# Redesigning an antibody Fv against a bacterial ABM domain-containing protein

The target was an ABM domain-containing protein from bacteria: MGTITIFARMSVEPENVPQVKPLAEEGCRAVRDQPGTLTYDWHYSDEHGTLVVLETYADSAAHIAHMQAEGHGEMMGSLMALIGSIEFYVLGEPTADHAAMLSAVPGAQFYSELANK

The starting Fv, numbered sequentially along each chain, was: VH: EVQLQESGPSLVKPSQTLSLTCSVTGDSITNDHWSWIRKFPGNKLEYMGYIVNKRIKAYHPSLKSRISITRDTSKNQHYLQLSSVTTEDTATYYCANRQSDYWGEGTLVTVSA VL: DIVLTQSPATLSVTPGDSVSLSCRASQSVSFFLHWYQQKSHESPRLLIKYMQGKASGIPSRFSGSGSGTDFTLSINSVETEDFGMYFCQQAFAPPRTFGGGTKLEIK

The predicted pose of the binder on its target:
């Protein structure tokens, strides 16, 4: 079982960025208590009007635990109200149950590993 | 604009296999995940299952032994097969995409001798 | 299976009233909670996705709120076209499940 990497790219109108930032900060603070969340990085481009989130999890169970963490659903619900389009790429080999959960995320596409260092 | 249309028989006899087709226009079916939902008499909705690709599918546990959801990317269609039907399978059948923001018009399937 | 319990089963109102429809999950569904409207002889229509996100073309009088297990659909100043069935649906854990529905009807 290898790591699971999530790459999410979301359109965010500039006027919504001030509301997104505290959600991102809360999310980043929350993952400090999640040893299976290996990276959790949020970036915004004014030029592209897009928010990019890069996440790496030790395995499927780690990502499921992240999604079940207290407060996560409320933070994500607030975020979903502030974004337009979304691209959501799942990289790695999620378990069948994990992939089933991720299929509910808008724009989810699954990519198997081709190579690594 | 994405549009979905169900097609198939409106009447099926008990013990037969119900086969429905969902035709998708306005986008490639490889860009989304596709589901089947049915509405029973009495306004009860059941999420029957969905397909992502050949390897990733999920079915309602009560249907797992009888259901198959497949797709054909060259025809831009996905399909429902439900075997060994009974009168309890009488329902309006809908296809939808992952977010369920696009639904077909629904097709009533009656299971009767 | 995650059970979604909607209340009330029927809600009778006069156009212009503001209402709240409840959906309670038997266990946390995170933010994967959606609301649908279905009028007679029509397909379901997505209203609210992911707890709070309004679907395309949905009037501003509709809003969603909640957390984890307790969710609310609010309609400010009900209009005559709003009468019909309302369903919540979770997509967090297989199998995806719907609530039993709330019928919004004219008083």
């Amino acid at each position: 079982m290898g790591t699971i990497t999530i790459f999410a790219r979301m359109s965010v109108e500039p006027e919504n960025v001030p509301q997104v930032k505290p959600l991102a900060e809360e999310g980043c603070r929350a993952v400090r208590d999640q040893p299976g969340t290996l990276t959790y990085d949020w970036h915004y481009s004014d030029e592209h009007g897009t928010l990019v989130v890069l996440e790496t999890y030790a395995d499927s169970a780690a990502h499921i635990a992240h999604m079940q963490a207290e407060g996560h659903g409320e933070m994500m619900g607030s975020l979903m109200a502030l974004i337009g389009s979304i691209e959501f790429y799942v990289l790695g080999e999620p378990t069948a149950d994990h992939a089933a959960m991720l299929s509910a995320v808008p724009g989810a596409q699954f990519y198997s590993e081709l190579a690594n260092k | 604009e994405v549009q979905l249309q169900e097609s198939g028989p409106s009447l099926v006899k008990p013990s037969q296999t119900l086969s429905l087709t969902c035709s998708v226009t306005g986008d490639s079916i490889t860009n989304d995940h596709w589901s089947w939902i049915r509405k029973f008499p009495g306004n009860k909705l059941e999420y029957m299952g969905y397909i992502v690709n050949k390897r990733i599918k999920a079915y309602h546990p009560s249907l797992k032994s009888r259901i198959s959801i497949t797709r054909d990317t060259s025809k831009n269609q996905h399909y429902l097969q439900l075997s060994s039907v009974t009168t309890e399978d009488t329902a309006t059948y809908y296809c939808a995409n992952r977010q369920s923001d696009y639904w077909g018009e629904g097709t009533l399937v009656t299971v009767s001798a | 299976d995650i059970v979604l319990t909607q209340s009330p089963a029927t809600l009778s109102v006069t156009p212009g009233d503001s209402v709240s429809l409840s959906c309670r999950a038997s266990q946390s569904v995170s933010f994967f909670l959606h609301w649908y409207q279905q009028k007679s002889h029509e397909s379901p229509r997505l209203l609210i996705k992911y707890m709070q996100g309004k679907a395309s073309g949905i009037p501003s009088r509709f809003s969603g709120s909640g957390s984890g297990t307790d969710f609310t659909l609010s309609i400010n100043s009900v209009e005559t076209e709003d009468f019909g069935m309302y369903f919540c649906q979770q997509a967090f854990a297989p199998p995806r499940t719907f609530g039993g529905g709330t019928k919004l009807e004219i008083k």

All structures and outcomes here came from a structure prediction model, and none was tested experimentally.

## Step 1: VH p.Arg55Gly, VH p.Arg98His and VL p.Arg96Thr

Three arginines were replaced, in CDR-H2, CDR-H3 and CDR-L3. Their contacts were unknown, because the starting Fv could not be placed reliably on the target. The predicted effect was negative. The variant's position was also uncertain, leaving no structural explanation.

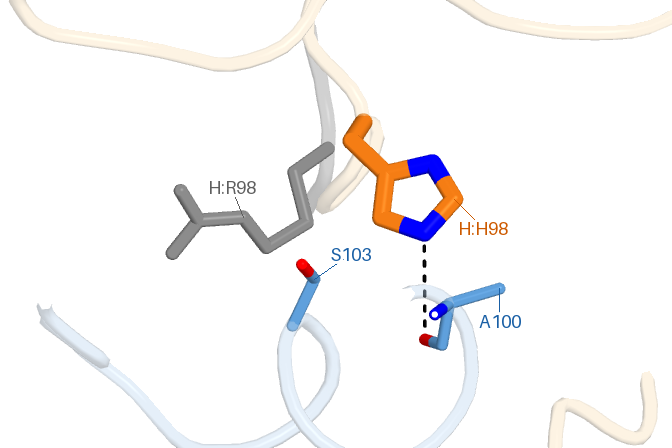
VH p.Arg98His near target Ala100 and Ser103, with the old binder overlaid on the new pose (old side chain gray, new orange, target blue). In every panel, a dashed line is a polar contact in that particular model; a bond that most other predictions lack is treated as absent in the text.

## Step 2: VH p.His33Phe, VH p.Gln99Val and VL p.Ser30His

These substitutions made CDR-H1 and CDR-H3 more hydrophobic and put a ring in CDR-L1, all at positions without known partners. Together they were predicted to be deleterious. No clear binding mode emerged, and the start remained the running best.

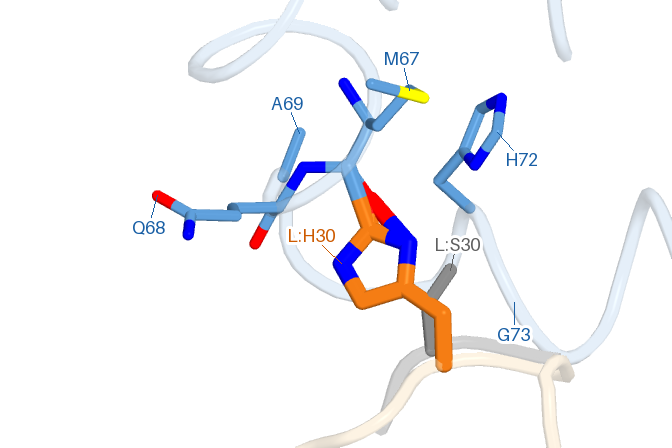
VL p.Ser30His with target Met67, Gln68, Ala69, His72 and Gly73.

## Step 3: VL p.Phe92Arg

An aromatic residue in CDR-L3, its contacts still undefined, became a flexible, positively charged one. The predicted effect was negative. With neither complex reliably modelled, the cause could not be traced.

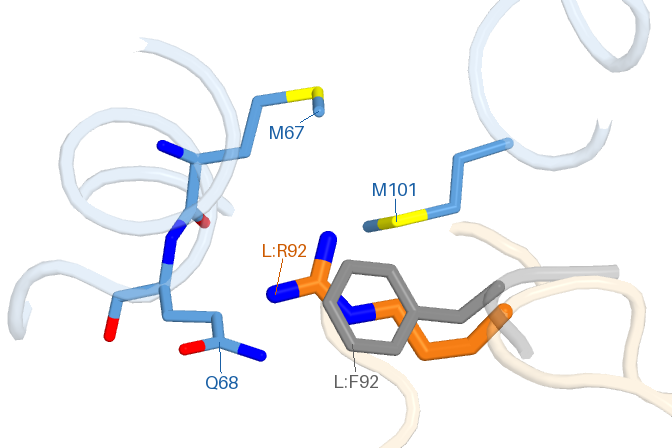
VL p.Phe92Arg with target Met67, Gln68 and Met101.

## Step 4: VH p.Val52Gly, VH p.Arg98His and VL p.Gln52Leu

CDR-H2 lost a side chain, CDR-H3 traded arginine for histidine, and CDR-L2 gained a leucine. None of the old residues had established contacts. The combination was predicted to be deleterious, and the Fv's placement stayed unresolved.

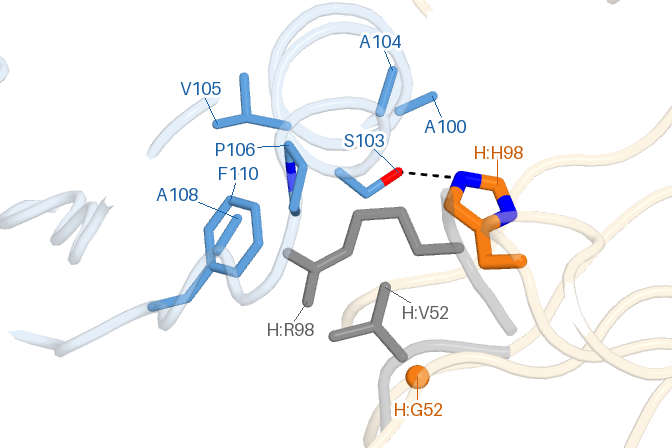
VH p.Arg98His and p.Val52Gly with target residues including Ala100, Ser103, Pro106 and Phe110.

## Step 5: VL p.Arg96Glu

This substitution reversed a charge in CDR-L3, where the arginine had no known partner. It was predicted to be beneficial, and the variant became the running best, now with a defined position on the target. VL Glu96 itself made no consistent contact, so the contacts did not explain the gain. An indirect effect on the binder's loops or charge balance was possible.

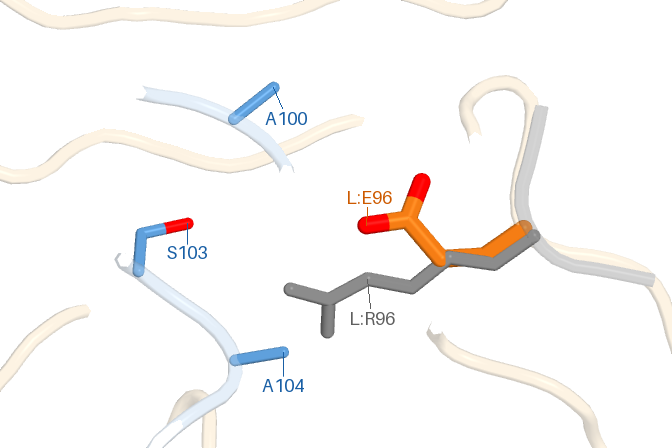
VL p.Arg96Glu with target Ala100, Ser103 and Ala104.

## Step 6: VL p.Ser30Ile, VL p.Gln52Thr and VL p.Ala91Leu

In CDR-L1, Ser30 hydrogen-bonded to the backbone of target Met67. Gln52 in CDR-L2 rested against target Gly77, and Ala91 in CDR-L3 grazed target Met101 and Ala104. Replacing all three had a strongly negative predicted effect. The binding mode dissolved, perhaps because larger side chains crowded the target's helices, though no single substitution could be blamed.

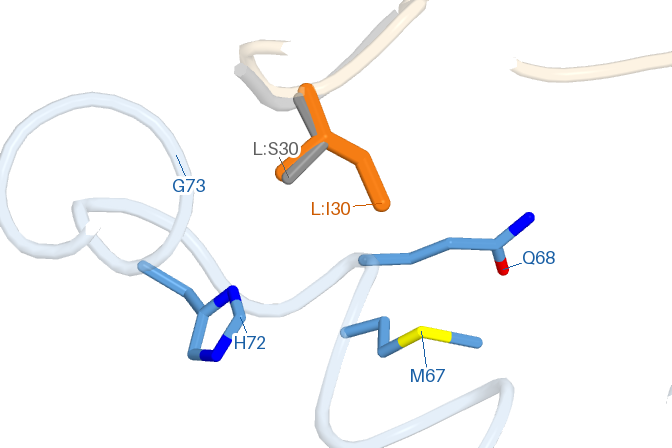
VL p.Ser30Ile with target Met67, Gln68, His72 and Gly73.

## Step 7: VH p.Gln99Leu, VL p.Val29Ala and VL p.Ala93Ile

VH Gln99 in CDR-H3 lay against target Pro106. VL Val29 in CDR-L1 had no regular partner, and VL Ala93 in CDR-L3 only brushed target Met101. The predicted effect was positive, and all three substitutions joined the running best.

VH Leu99 kept the proline contact, VL Ala29 remained uninvolved, and VL Ile93 lightly touched target Gln68. Nearby, VL Phe92 gained a contact with target Met101. Leucine plausibly suited the nonpolar proline ring better than glutamine had, but the credit belonged to the set.

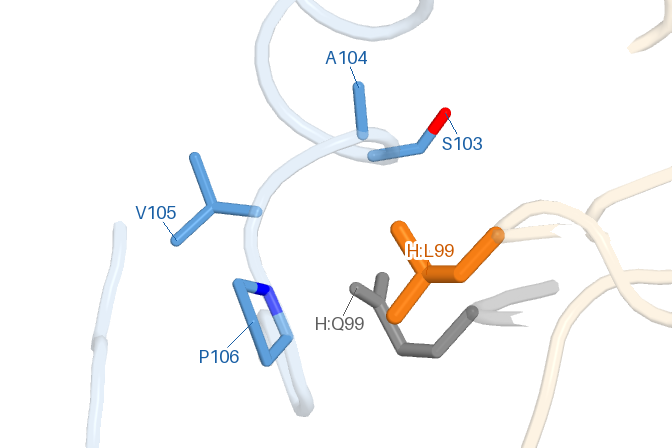
VH p.Gln99Leu with target Ser103, Ala104, Val105 and Pro106.

## Step 8: VL p.Phe92Thr

VL Phe92 now bridged two helical stretches of the target, touching Met67 and Gln68 on one and Met101 on the other. Threonine in its place was predicted to be highly deleterious. The Fv no longer settled into a definite position, probably because a short, partly polar side chain could not span the two methionines.

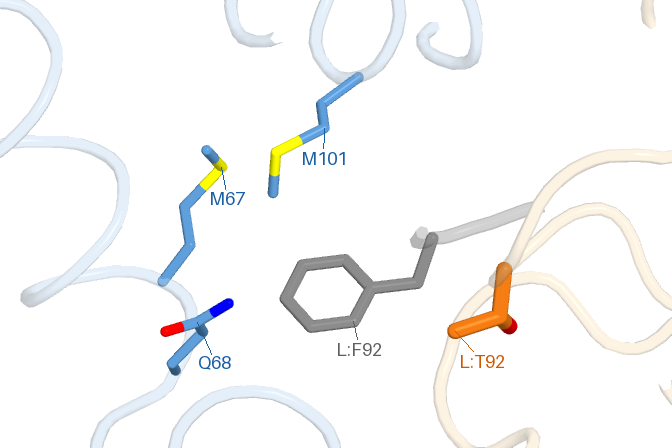
VL p.Phe92Thr with target Met67, Gln68 and Met101.

## Step 9: VL p.Tyr50Val

Tyr50 in CDR-L2 leaned on target Met80 and Pro106 while hydrogen-bonding to the backbone of target Ala104. With valine, the predicted effect was sharply negative. The complex became uncertain, which suggested that hydrophobicity was insufficient without tyrosine's reach and hydroxyl group.

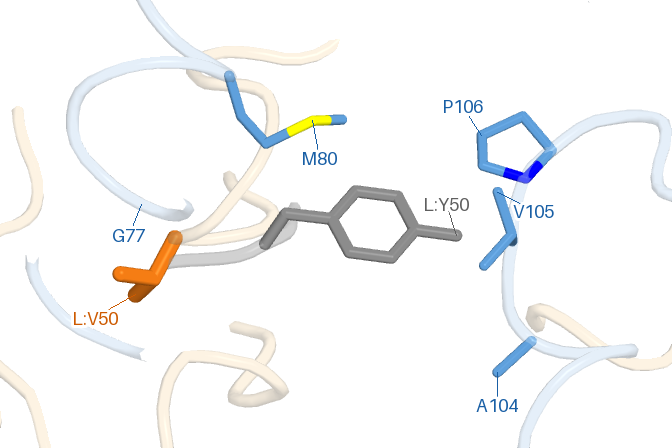
VL p.Tyr50Val, overlaid on the earlier design's pose, with target Gly77, Met80, Ala104, Val105 and Pro106.

## Step 10: VL p.Tyr50Asn

The same tyrosine, with its two nonpolar contacts and backbone hydrogen bond, was changed to a small amide. This was predicted to be strongly deleterious. No dependable arrangement remained. Asparagine can form hydrogen bonds, but it was probably too short and too polar to stand in for the ring.

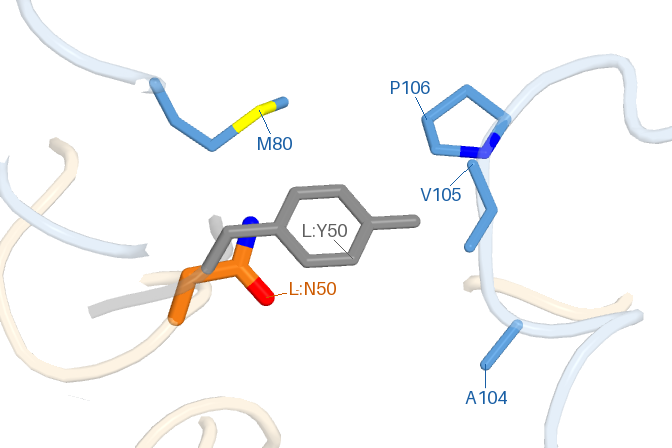
VL p.Tyr50Asn with target Met80, Ala104, Val105 and Pro106.

## Step 11: VH p.Ile56Val, VL p.Tyr50Val and VL p.Phe92Met

VH Ile56 in CDR-H2 touched target Ala99. It was shortened while both VL aromatics were replaced: Tyr50, beside target Met80, Ala104 and Pro106, and Phe92, beside target Met67, Gln68 and Met101. The predicted effect was large and negative, and the docking became unreliable. VL p.Tyr50Val had done the same alone, so little could be learned about the other two.

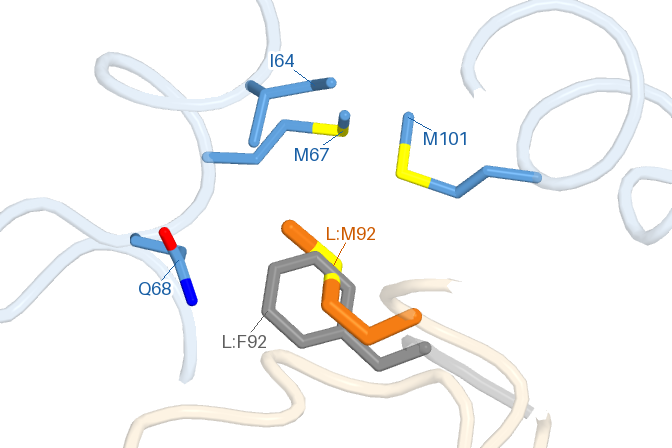
VL p.Phe92Met with target Ile64, Met67, Gln68 and Met101.

## Step 12: VH p.His33Asn, VL p.Ser30Gln and VL p.Ala91Trp

VH His33 in CDR-H1 contacted target Ser103, VL Ser30 bonded to the target Met67 backbone, and VL Ala91 skimmed target Ala104. The trio was predicted to be highly deleterious. The model could no longer place the Fv. Tryptophan may have overfilled an alanine-sized space, although either other change could have contributed.

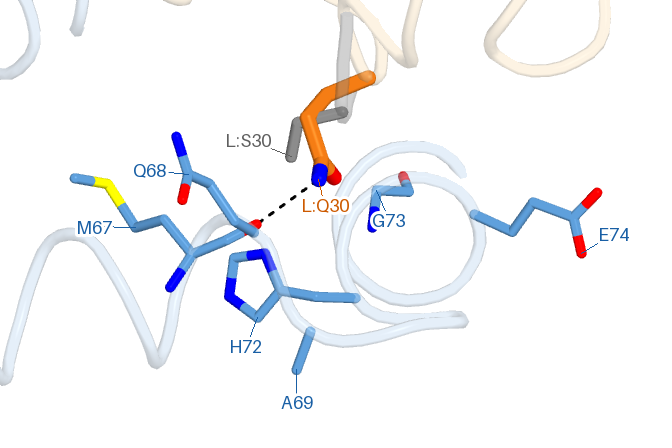
VL p.Ser30Gln with target residues including Met67, Gln68, His72 and Gly73.

## Step 13: VL p.Ser30Leu

Here the serine that hydrogen-bonded to the target Met67 backbone was replaced on its own. Leucine had a strongly negative predicted effect and left the binding mode undefined. It lacks a hydroxyl and needs more room, and either could have mattered. The earlier combinations with histidine, isoleucine or glutamine here were also consistent with a preference for a small residue.

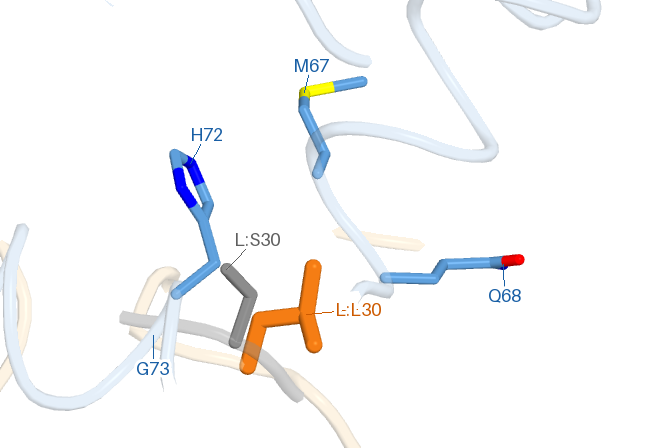
VL p.Ser30Leu with target Met67, Gln68, His72 and Gly73.

## Step 14: VH p.His33Tyr, VH p.Arg98Trp and VH p.Leu99Phe

VH Arg98 hydrogen-bonded to the target's Ala100 backbone and to its Ser103, and lay along Ser103 and Ala104. VH His33 also met target Ser103, while VH Leu99 covered target Pro106. Putting large aromatics at all three positions was predicted to be severely deleterious. The complex lost definition, perhaps through crowding or the loss of arginine's hydrogen bonds, which this step could not separate.

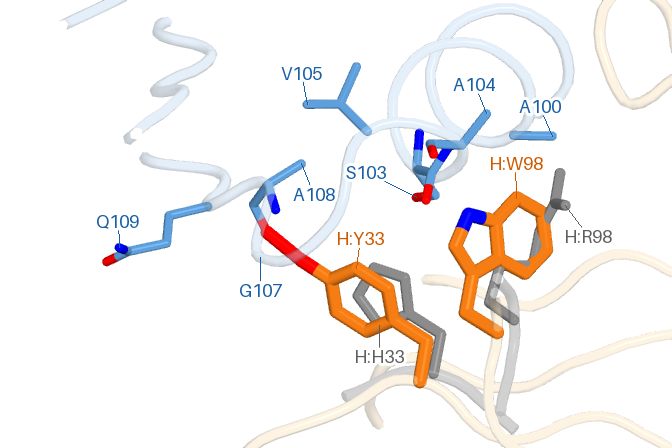
VH p.Arg98Trp and p.His33Tyr with target residues including Ala100, Ser103, Ala104 and Ala108.

## Step 15: VL p.Tyr50Trp

A larger aromatic replaced the tyrosine that touched target Met80 and Pro106 and bonded to the target Ala104 backbone. The predicted effect was negative, though milder than with valine or asparagine.

Tryptophan kept both nonpolar contacts but lost the hydrogen bond, and VL Phe32 came away from target Val105. Together, the three replacements suggested that a ring sustained the packing, while tyrosine's shape and hydroxyl completed the fit.

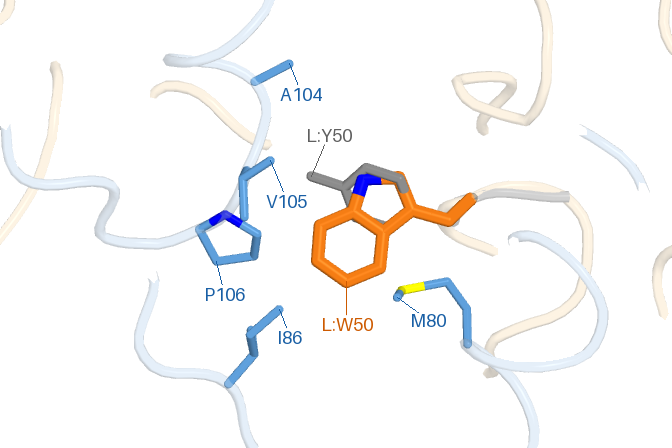
VL p.Tyr50Trp with target Met80, Ile86, Ala104, Val105 and Pro106.

## Step 16: VH p.Tyr50Leu

The other chain's Tyr50, in CDR-H2, sat against target Ala100. Leucine there was predicted to be strongly beneficial and was carried into the running best.

VH Leu50 kept the alanine contact, and VH His33 gained one with target Phe110. VL Phe31 shifted from target Gly73 to Gly77, where VL Gln52 loosened its hold. The smaller side chain may have let the Fv settle more snugly against the Ala100 helix, with adjustments across both chains.

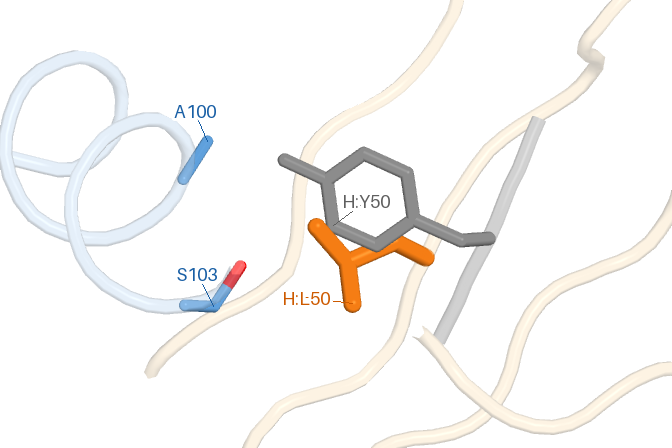
VH p.Tyr50Leu with target Ala100 and Ser103.

## Step 17: VL p.Gln52Lys

By this point VL Gln52 made only glancing contact with target Gly77 and Ala81. The predicted effect of lysine was strongly negative.

VL Lys52 found no lasting partner, while VL Phe31 regained target Gly73 and VL Ser67 met target Glu74. A charge beside an uncharged helical patch may have nudged the light chain, but these modest shifts did not fully explain so large a loss.

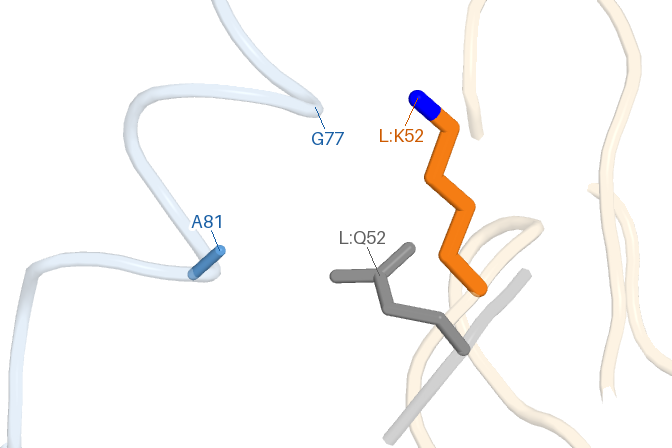
VL p.Gln52Lys with target Gly77 and Ala81.

## Step 18: VL p.Phe92Ile

The phenylalanine spanning target Met67, Gln68 and Met101 gave way to a branched hydrophobic residue. This was predicted to be highly deleterious.

VL Ile92 held target Met101 but lost the other two, and VL Ser30 and Phe31 picked up target Gly73. As with threonine, the likely problem was reach: bridging both helical stretches seemed to require a broad aromatic ring.

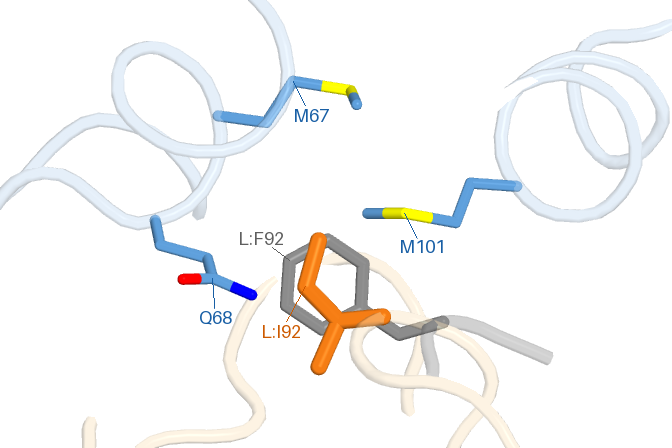
VL p.Phe92Ile with target Met67, Gln68 and Met101.

## The best design and what the target favors

The best design overall came from step 16: VH: EVQLQESGPSLVKPSQTLSLTCSVTGDSITNDHWSWIRKFPGNKLEYMGLIVNKRIKAYHPSLKSRISITRDTSKNQHYLQLSSVTTEDTATYYCANRLSDYWGEGTLVTVSA VL: DIVLTQSPATLSVTPGDSVSLSCRASQSASFFLHWYQQKSHESPRLLIKYMQGKASGIPSRFSGSGSGTDFTLSINSVETEDFGMYFCQQAFIPPETFGGGTKLEIK

It carried VH p.Tyr50Leu and p.Gln99Leu, together with VL p.Val29Ala, p.Ala93Ile and p.Arg96Glu. It was predicted to be far better than the start, with a confidently modelled interface.

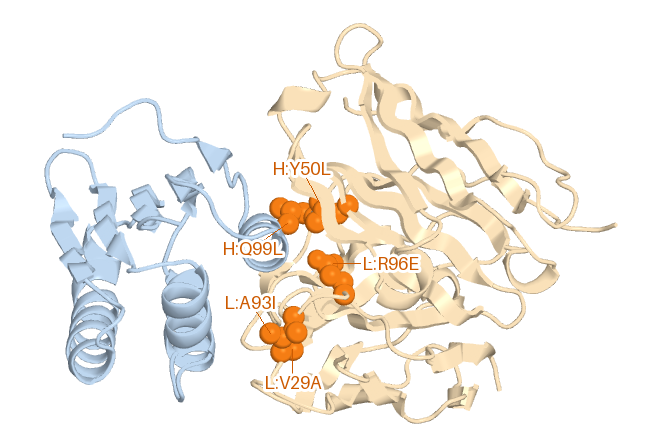
The whole final complex, with the target pale blue, the binder pale orange and side chains that differ from the start as orange spheres.

The predictions favored aromatic VL residues over the target's methionine-rich surface. The best-supported were Tyr50, touching target Met80 and Pro106 and bonding to the Ala104 backbone, and Phe92, bridging target Met67, Gln68 and Met101. VL Phe31 covered target Met76, Gly77 and Met80, and VL Phe32 met target Ala104 and Val105, though neither was varied. VL Ile93 and Pro94 added contacts with target Gln68 and Met101, respectively.

On VH, the predictions favored medium-sized aliphatic residues: Leu50 against target Ala100 and, with less direct evidence, Leu99 against target Ala104 and Pro106. Target Phe110 was met by VH His33, Val52 and Ile56. Polar anchors came from VH Arg98, bonding to the target's Ala100 backbone and Ser103, VH His33, bonding to the target Ala108 backbone, and VH Arg55, which formed a salt bridge with target Glu93 and a hydrogen bond with target Ser112. These anchors were only ever changed in combinations, so their individual worth remained uncertain.

Beyond the main contacts, the predictions favored glutamate over arginine at VL 96 and a small serine at VL 30. They argued against lysine at VL 52, a return to bulky tyrosine at VH 50, and every tested replacement of VL Tyr50 or VL Phe92.